A proline set in a target helix, with a tyrosine on one side and an isoleucine on the other, was the landmark of this binding site. Unable to donate a backbone hydrogen bond, it offered a small nonpolar ring for packing. The target was an effector binding domain-containing protein from Ornithinibacillus, possibly one domain of it, and the binder was a helical miniprotein of 88 residues.

Target sequence: MFHKNNQQFNVLGKKYTGKFEEYPIIIPKAIEDFRESYRGDDSFTRVIVYEPKKSPEHTVGYFYLGALVEGEPGEVPEKMNLFQYEGEFASISVPLDLTKMGEYYDKLINWIVKEGDQVDPNYHLIEVYRPTNTGQEQLEIYMRINTVKE

Starting binder: NEFLEASKEYIKELAQKYKAASSEEEKRRILERFALTIAYAYIPAYLYGGDYSPADLKKIREELLDTFEEYGGDKDKAVEALEEAINR

Computed backbone of the complex, before any changes:
């Protein structure tokens, strides 16, 4: 359920912008927009990357949405970018239930603190949506950490 | 509440398109959009420090279901679509 390890993510995707309060409207549209542009496997692993909130006054921002790819692709479509993330991450892996997302984030943060680590407050939050044979997606949430070695 | 008001306007648009839709495939896509909009409400509530409690999110969900029905959507099918989005 919980993991801590070094990871590298290669995300072939697009940048989307808007008010954080409007993301529930924007993200479903972004998923469809990306699917219309993406020429890879229809059962691709979807990734959403959120910027961290910087202050109470930070209300407009961006997110990246794309496909998780292995290694560097030989050709990047004109309207897309390759976004790369690496480091030591703590993660939770669960069957997707969007009604429990707040619970998943709380559990992951509590686990990180219990392990004696610290969430990097300036790093992106990464959500990975893996298709399965049953049609239910597996959700992974990643937070970059700073390990406290004392 | 800016999130609730923006969402209600969007849900009104979805319901009007649902009522006008001529195919079952188009109706299913509209129901999926509705379900995902509700499902992603955690983002302003939890990720970006909104003033939303779990009870607030439940109330917002019910208001958006009522809005969908008010403007011509099928509330029972919208609830089914939300359950399916949870289990995908």
């Amino acid at each position: 359920m919980f993991h801590k390890n070094n990871q590298q993510f290669n995300v072939l995707g697009k940048k989307y912008t808007g008010k954080f309060e409007e993301y529930p409207i924007i993200i479903p549209k972004a998923i469809e927009d990306f699917r219309e542009s993406y020429r890879g496997d229809d059962s691709f692993t979807r990734v959403i990357v959120y910027e961290p909130k910087k202050s109470p006054e930070h209300t407009v921002g961006y997110f990246y949405l794309g496909a998780l790819v292995e290694g560097e692709p030989g050709e990047v479509p004109e309207k897309m970018n390759l976004f790369q993330y690496e480091g030591e991450f703590a993660s939770i892996s669960v069957p997707l239930d969007l009604t429990k997302m707040g619970e998943y984030y709380d559990k992951l943060i509590n686990w990180i603190v219990k392990e004696g680590d610290q969430v990097d407050p300036n790093y992106h939050l990464i959500e990975v949506y893996r298709p399965t044979n049953t049609g239910q997606e597996q959700l992974e949430i990643y937070m970059r950490i700073n390990t406290v070695k004392e | 509440n800016e999130f609730l008001e923006a969402s209600k306007e969007y849900i009104k648009e979805l319901a009007q398109k649902y009522k006008a839709a001529s195919s079952e495939e188009e109706k299913r896509r509209i129901l999926e959009r509705f379900a995902l909009t509700i499902a992603y409400a955690y983002i302003p509530a939890y990720l970006y420090g909104g003033d939303y409690s779990p009870a607030d999110l439940k109330k917002i969900r019910e208001e958006l279901l009522d809005t969908f029905e008010e403007y011509g959507g099928d509330k029972d099918k919208a609830v089914e679509a939300l359950e399916e989005a949870i289990n995908r």

The proline was target Pro24. The binder's first two helices lay against it, and the second continued toward target Tyr50, Leu98, Met101 and Tyr105. Each mutant was made from the best design so far, called the template, and compared with it. All structures and changes in binding described here were computed, and none was measured.

## Mutant 1: positions 6 and 39

Changing alanine 6 to isoleucine and alanine 39 to leucine greatly improved predicted binding. In the first helix, Ala6 had only grazed target Glu22 and Ile25, whereas Ile6 packed against Glu22. In the second, Leu39 kept the alanine's contact with target Leu98. Binder Glu2 also gained a salt bridge to target Lys19. The larger side chains probably buried more nonpolar surface, though neither could be credited separately. This mutant became the template.

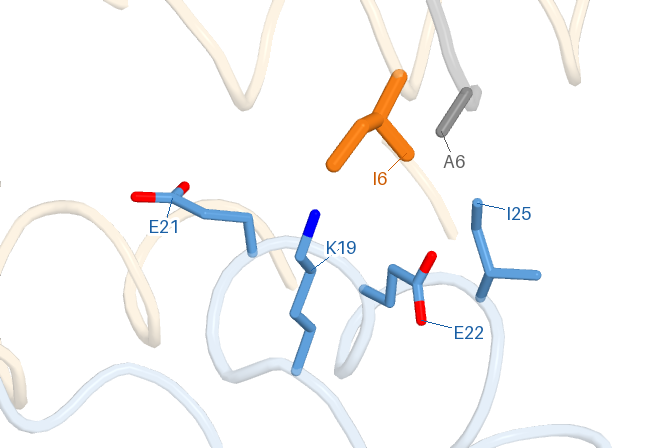
Alanine 6 to isoleucine near target Glu22 and Ile25, with the old side chain gray, the new one orange and target residues blue. Throughout, dashed lines are the polar contacts of just the one model drawn; a bond that most other predictions lack is treated as absent in the text.

## Mutant 2: position 3

Replacing phenylalanine 3 with tyrosine left predicted binding essentially unchanged. Both rings rested on target Glu21 and Pro24, and the added hydroxyl found no hydrogen bond with the target. The template kept Phe3.

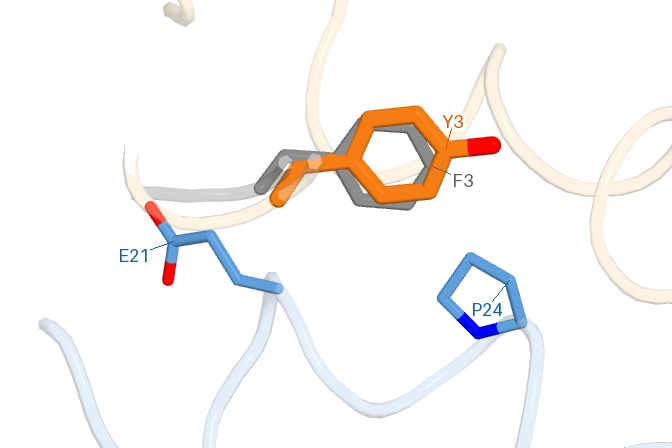
Phenylalanine 3 to tyrosine beside target Glu21 and Pro24.

## Mutant 3: positions 2 and 48

The mutant combining glutamate 2 to lysine with tyrosine 48 to phenylalanine ranked lower. Reversing the charge at position 2 removed the salt bridge to target Lys19. Phe48 still packed against target Phe20, Tyr23, Tyr50 and Lys53, but the hydrogen bonds from this position to the Glu51 backbone and to Lys53 disappeared. Either loss could have mattered, and neither replacement was kept.

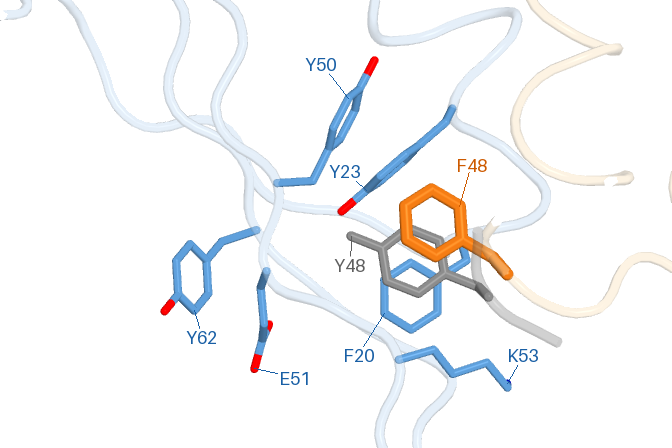
Tyrosine 48 to phenylalanine among target Phe20, Tyr23, Tyr50, Glu51 and Lys53.

## Mutant 4: position 44

Proline 44 to phenylalanine was predicted to be severely damaging. Pro44, in the second helix, had sat against target Glu21 and Pro24. The phenylalanine reached Tyr23, Ile27 and Tyr50 as well as Pro24, but binder Tyr40 lost target Leu98 and binder Tyr42 lost target Met101. The bulky ring may have displaced its helix, so touching additional residues did not mean fitting better. Pro44 stayed.

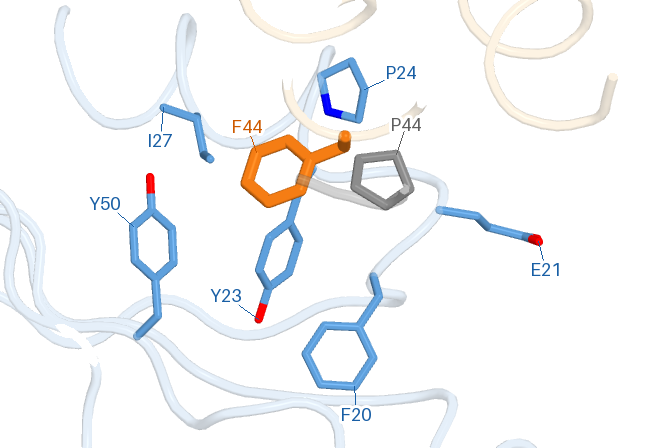
Proline 44 to phenylalanine near target Tyr23, Pro24, Ile27 and Tyr50.

## Mutant 5: position 61

With arginine 61 changed to leucine, the design ranked about level with the template. This third-helix arginine had only brushed target Thr99, and the leucine made no lasting contact. The position seemed too peripheral to matter much, and the template was retained.

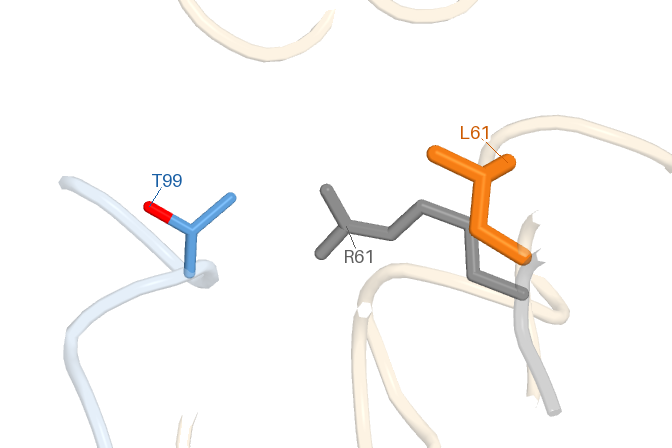
Arginine 61 to leucine near target Thr99.

## Mutant 6: position 6

Isoleucine 6 to threonine reduced predicted binding. Both residues packed against target Glu22, so the contacts alone did not explain the difference. Threonine is smaller and more polar, and probably covered the glutamate's methylene groups less well. The result suggested that Ile6 was useful in its own right, and it remained.

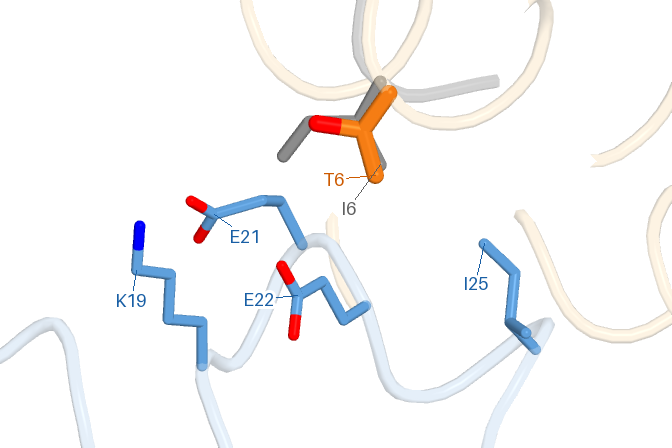
Isoleucine 6 to threonine beside target Glu21 and Glu22.

## Mutant 7: position 42

The replacement of tyrosine 42 with arginine ranked far lower. From the second helix, Tyr42 had packed against target Met101 and Glu127 and formed hydrogen bonds with Tyr50 and Glu127. The mutant could not be placed reliably on the target. Arginine might seem a natural partner for glutamate, but this partly nonpolar patch apparently preferred a neutral ring. The replacement was dropped.

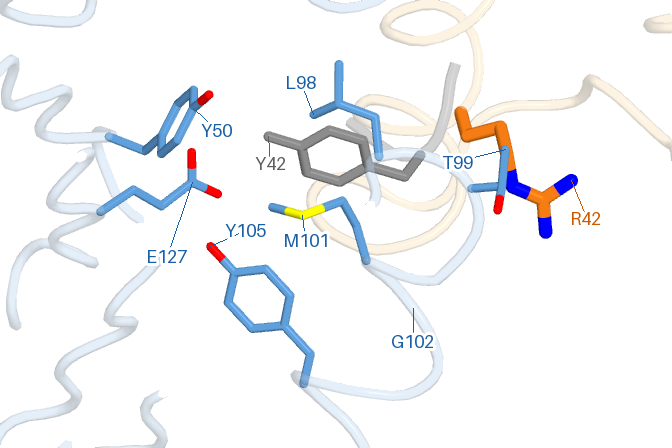
Tyrosine 42 to arginine near target Tyr50, Met101 and Glu127.

## Mutant 8: positions 42 and 44

Pairing tyrosine 42 to arginine with proline 44 to leucine sharply reduced predicted binding. Arg42 lay against target Thr99, without the tyrosine's hydrogen bonds, while Leu44 touched target Tyr23 and Pro24. The salt bridge from binder Glu2 was also lost. Since the arginine alone had been very damaging, the leucine's effect could not be judged. The template stood.

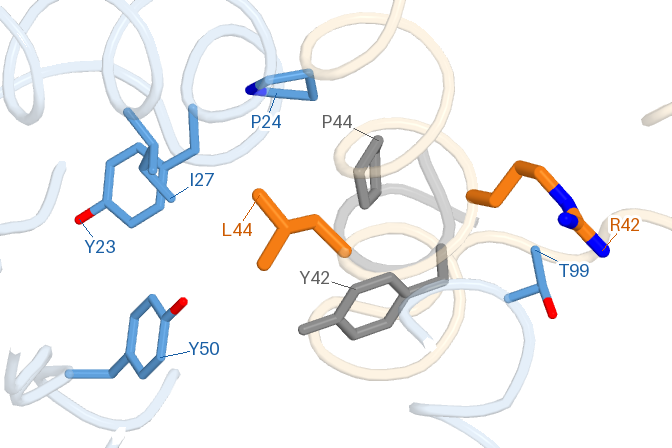
Tyrosine 42 to arginine and proline 44 to leucine near target Tyr23, Pro24 and Thr99, with the old binder laid onto the new pose.

## Mutant 9: position 2

Glutamate 2 to tyrosine was inferior by the score. The tyrosine formed hydrogen bonds with target Lys19 and Glu22 and avoided the like-charge approach to Glu21, but gave up the salt bridge to Lys19. As with lysine at this position, losing the negative charge was a plausible cause. Glu2 was kept.

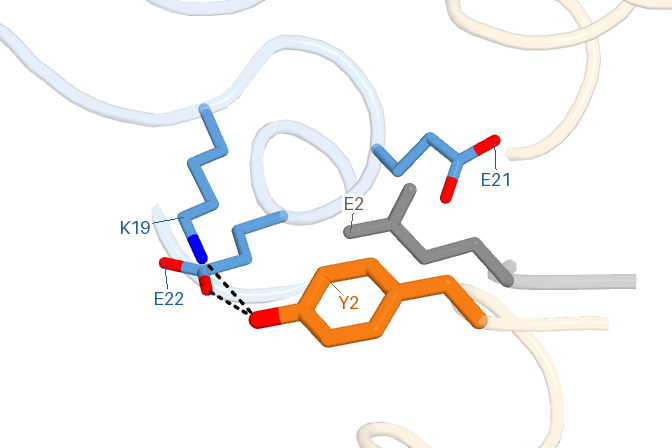
Glutamate 2 to tyrosine beside target Lys19, Glu21 and Glu22.

## Mutant 10: positions 3 and 47

Together, phenylalanine 3 to isoleucine and leucine 47 to phenylalanine ranked far below the template. Ile3 no longer held contact with target Glu21 or Pro24. Phe47, late in the second helix, stayed on target Tyr105 but exchanged Tyr50 for Leu125. Both replacements kept the side chain hydrophobic while altering its shape, and either might have spoiled the fit. Neither was carried forward.

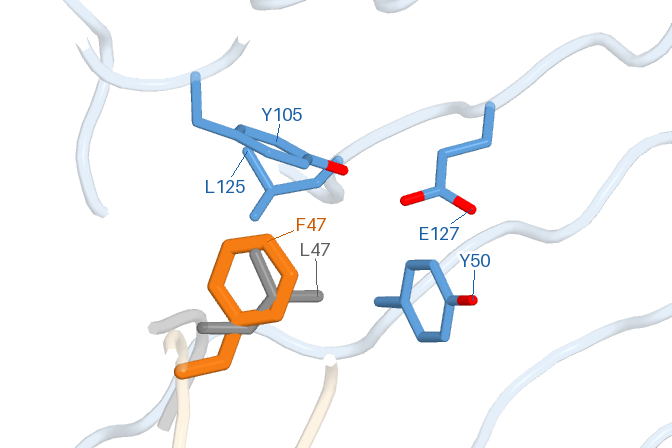
Leucine 47 to phenylalanine among target Tyr50, Tyr105 and Leu125.

## Mutant 11: position 40

Tyrosine 40 to phenylalanine was predicted to be tolerated, with no clear gain or loss. Either ring packed against target Pro24, Ile27, Pro28 and Leu98. These partners are all nonpolar, which probably explained why the hydroxyl was dispensable. The template kept its tyrosine.

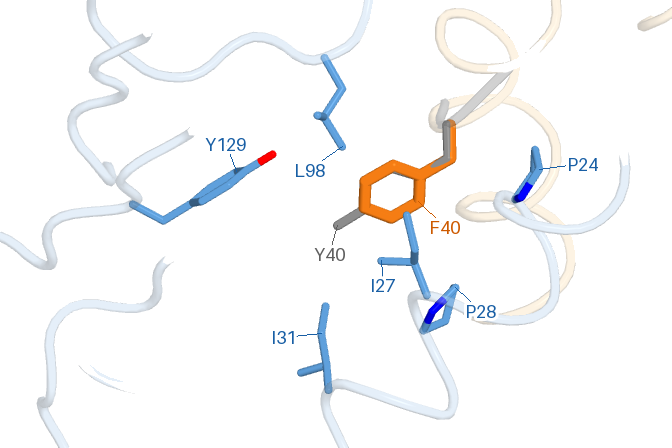
Tyrosine 40 to phenylalanine against target Pro24, Ile27, Pro28 and Leu98.

## Mutant 12: positions 3 and 36

Changing phenylalanine 3 to tryptophan and leucine 36 to isoleucine was predicted to be highly damaging. Trp3 kept target Glu21 but lost Pro24, while Ile36 touched target Pro28 as the leucine had. Binder Tyr40 also left Pro24, and binder Glu2 lost its salt bridge. The larger ring may have fitted poorly, but isoleucine's branching close to the helix backbone could also have contributed. Both were discarded.

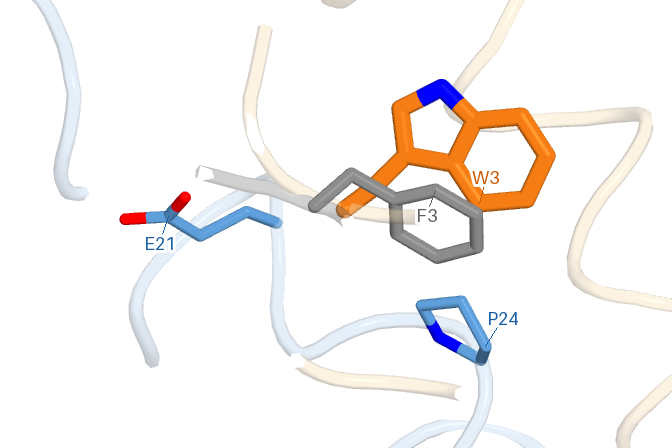
Phenylalanine 3 to tryptophan beside target Glu21 and Pro24.

## Mutant 13: position 49

Glycine 49 to isoleucine improved predicted binding. At the end of the second helix, the glycine had skimmed target Lys53, and the isoleucine made only light contact with Lys53 and Glu21. Elsewhere, binder Thr37 gained target Pro24, Tyr40 gained target Ile31, and Tyr42 formed a hydrogen bond with target Tyr129. The benefit may have been indirect, through a less flexible helix end. This mutant became the template.

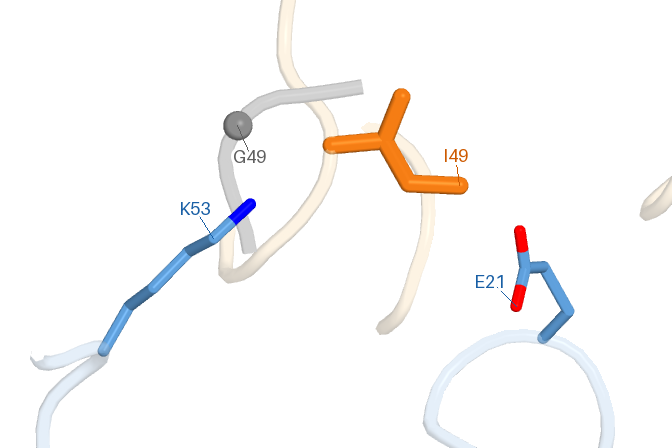
Glycine 49 to isoleucine near target Glu21 and Lys53.

## Mutant 14: positions 43 and 58

A mutant carrying isoleucine 43 to leucine and lysine 58 to glutamate ranked lower. Ile43 had packed against target Tyr23 and Tyr50, whereas Leu43 left Tyr23 and reached Met101 and Tyr105. Neither residue at position 58, in the third helix, made sustained contact with the target. Altered packing at position 43 was the likelier cause, though it was not isolated. The template was unchanged.

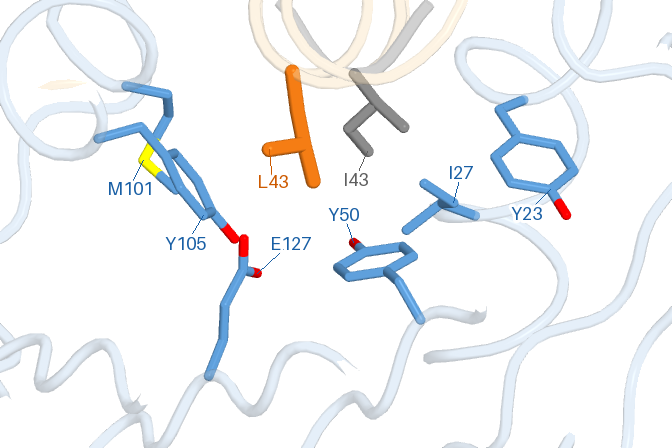
Isoleucine 43 to leucine among target Tyr23, Tyr50, Met101 and Tyr105.

## Mutant 15: position 42

Predicted binding fell steeply when tyrosine 42 was changed to lysine. In this template, the tyrosine packed against target Met101 and formed hydrogen bonds with Glu127 and Tyr129. The lysine mutant had no dependable binding arrangement. Like arginine, a flexible charged chain seemed a poor substitute for the ring, and Tyr42 stayed.

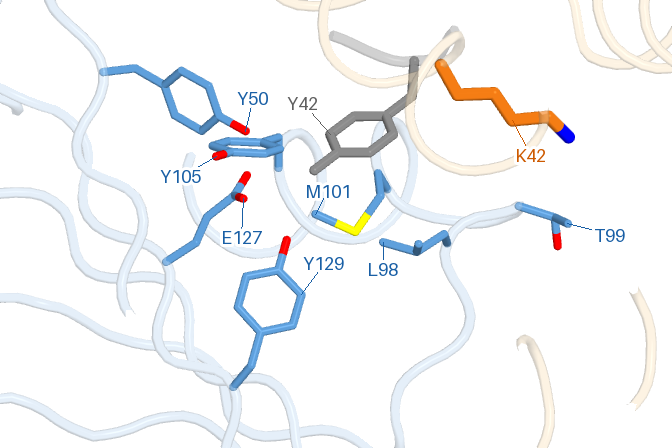
Tyrosine 42 to lysine near target Met101, Glu127 and Tyr129.

## Mutant 16: positions 37 and 42

Threonine 37 to valine, combined with tyrosine 42 to lysine, was far inferior by the score. Thr37 had rested on target Pro24, a reasonable partner for valine, but the mutant's placement was too uncertain to show new contacts. The lysine alone had given a similar result, so little was learned about the valine. Neither was kept.

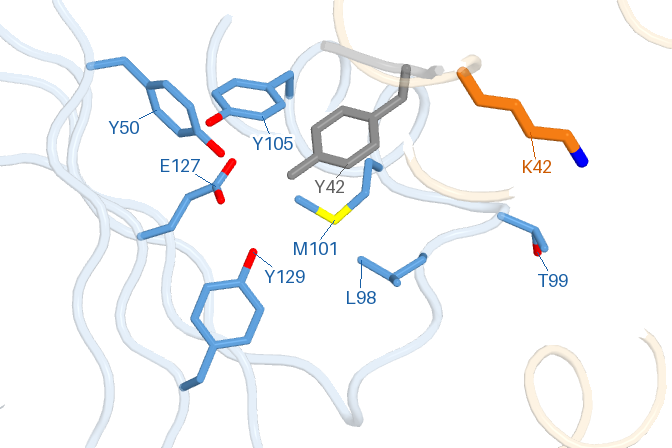
Tyrosine 42 to lysine, one replacement of the pair, near target Met101, Glu127 and Tyr129.

## Mutant 17: positions 6 and 48

Isoleucine 6 to valine with tyrosine 48 to valine ranked much lower. Ile6 had packed against target Glu22. Tyr48 had lain against target Phe20, Tyr23 and Lys53 while donating a hydrogen bond to the Glu51 backbone. No trustworthy complex emerged for the mutant. Losing the ring and its hydroxyl was the more drastic change, but shortening position 6 could also have hurt. The template was retained.

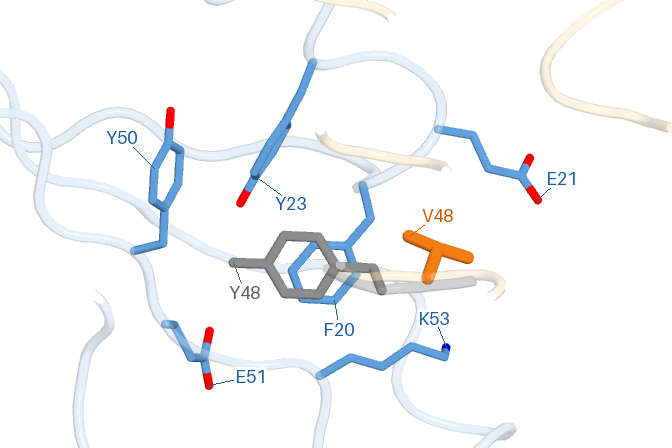
Tyrosine 48 to valine among target Phe20, Tyr23, Glu51 and Lys53.

## Mutant 18: position 7

Serine 7 to leucine was predicted to be strongly advantageous. The serine, in the first helix, had made no regular contact with the target, whereas the leucine reached target Pro24, probably burying more of its nonpolar ring. Neighbors adjusted: binder Ala41 gained Pro24 as Tyr40 left it, and binder Tyr42 exchanged target Met101 for Leu98 and lost its hydrogen bond to Glu127. That bond was apparently dispensable. This mutant became the template.

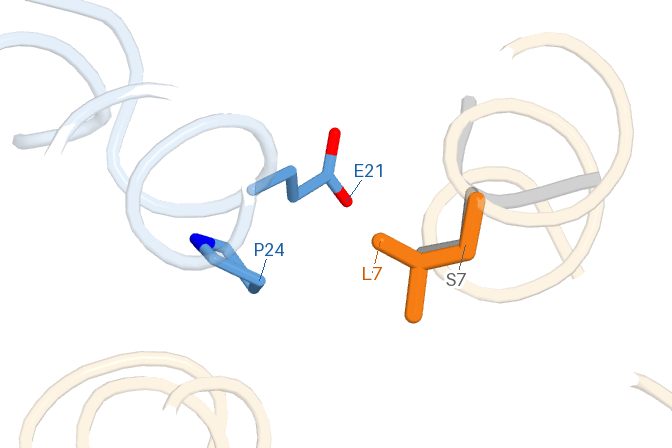
Serine 7 to leucine beside target Glu21 and Pro24.

## Mutant 19: position 44

On the Leu7 template, proline 44 to phenylalanine greatly reduced predicted binding. The ring added target Ile27 and Tyr50 to the proline's contacts with Tyr23 and Pro24. However, binder Ile43 lost target Tyr50, Tyr42 lost target Leu98, and Glu2 lost its salt bridge. Crowding was again a reasonable inference, and Pro44 remained.

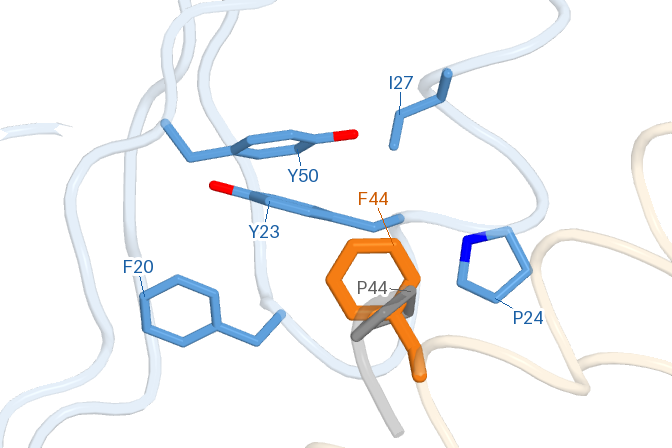
Proline 44 to phenylalanine on the Leu7 template, near target Tyr23, Pro24, Ile27 and Tyr50.

## The resulting design

The best design was mutant 18, which carried alanine 6 to isoleucine, serine 7 to leucine, alanine 39 to leucine and glycine 49 to isoleucine. It ranked far higher than the starting binder, and its interface was predicted with confidence.

Final binder: NEFLEILKEYIKELAQKYKAASSEEEKRRILERFALTILYAYIPAYLYIGDYSPADLKKIREELLDTFEEYGGDKDKAVEALEEAINR

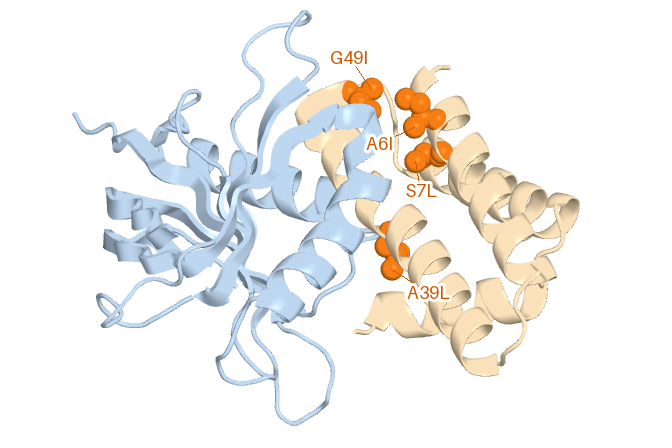
The whole final complex, with the target pale blue, the binder pale orange and the side chains that differ from the start as orange spheres.

## What the predictions favored

The predictions favored nonpolar cover around target Pro24, supplied by binder Phe3, Leu7, Ala41 and Pro44 together with Thr37. Every retained replacement exchanged a small residue for leucine or isoleucine: at position 6 beside target Glu21 and Glu22, at 7 on Pro24, at 39 on Leu98, and at 49 at the interface edge. The value of Leu39 alone remained untested.

Aromatic residues carried much of the remaining interface. Binder positions 3 and 40 accepted phenylalanine or tyrosine, while tyrosine was preferred to either positively charged residue at 42. Tyr48 combined packing against target Phe20 and Tyr23 with a hydrogen bond to the target backbone. It looked worth preserving, as did binder Ile43 and Leu47 against target Tyr50, although these were changed only in pairs. Binder position 2 favored glutamate opposite target Lys19.

The changes to avoid were arginine or lysine at binder position 42, a bulky ring at 44, a small polar residue at 6 and loss of the negative charge at 2. Overall, the predictions favored keeping the established core and adding hydrophobic side chains where small residues left room around it.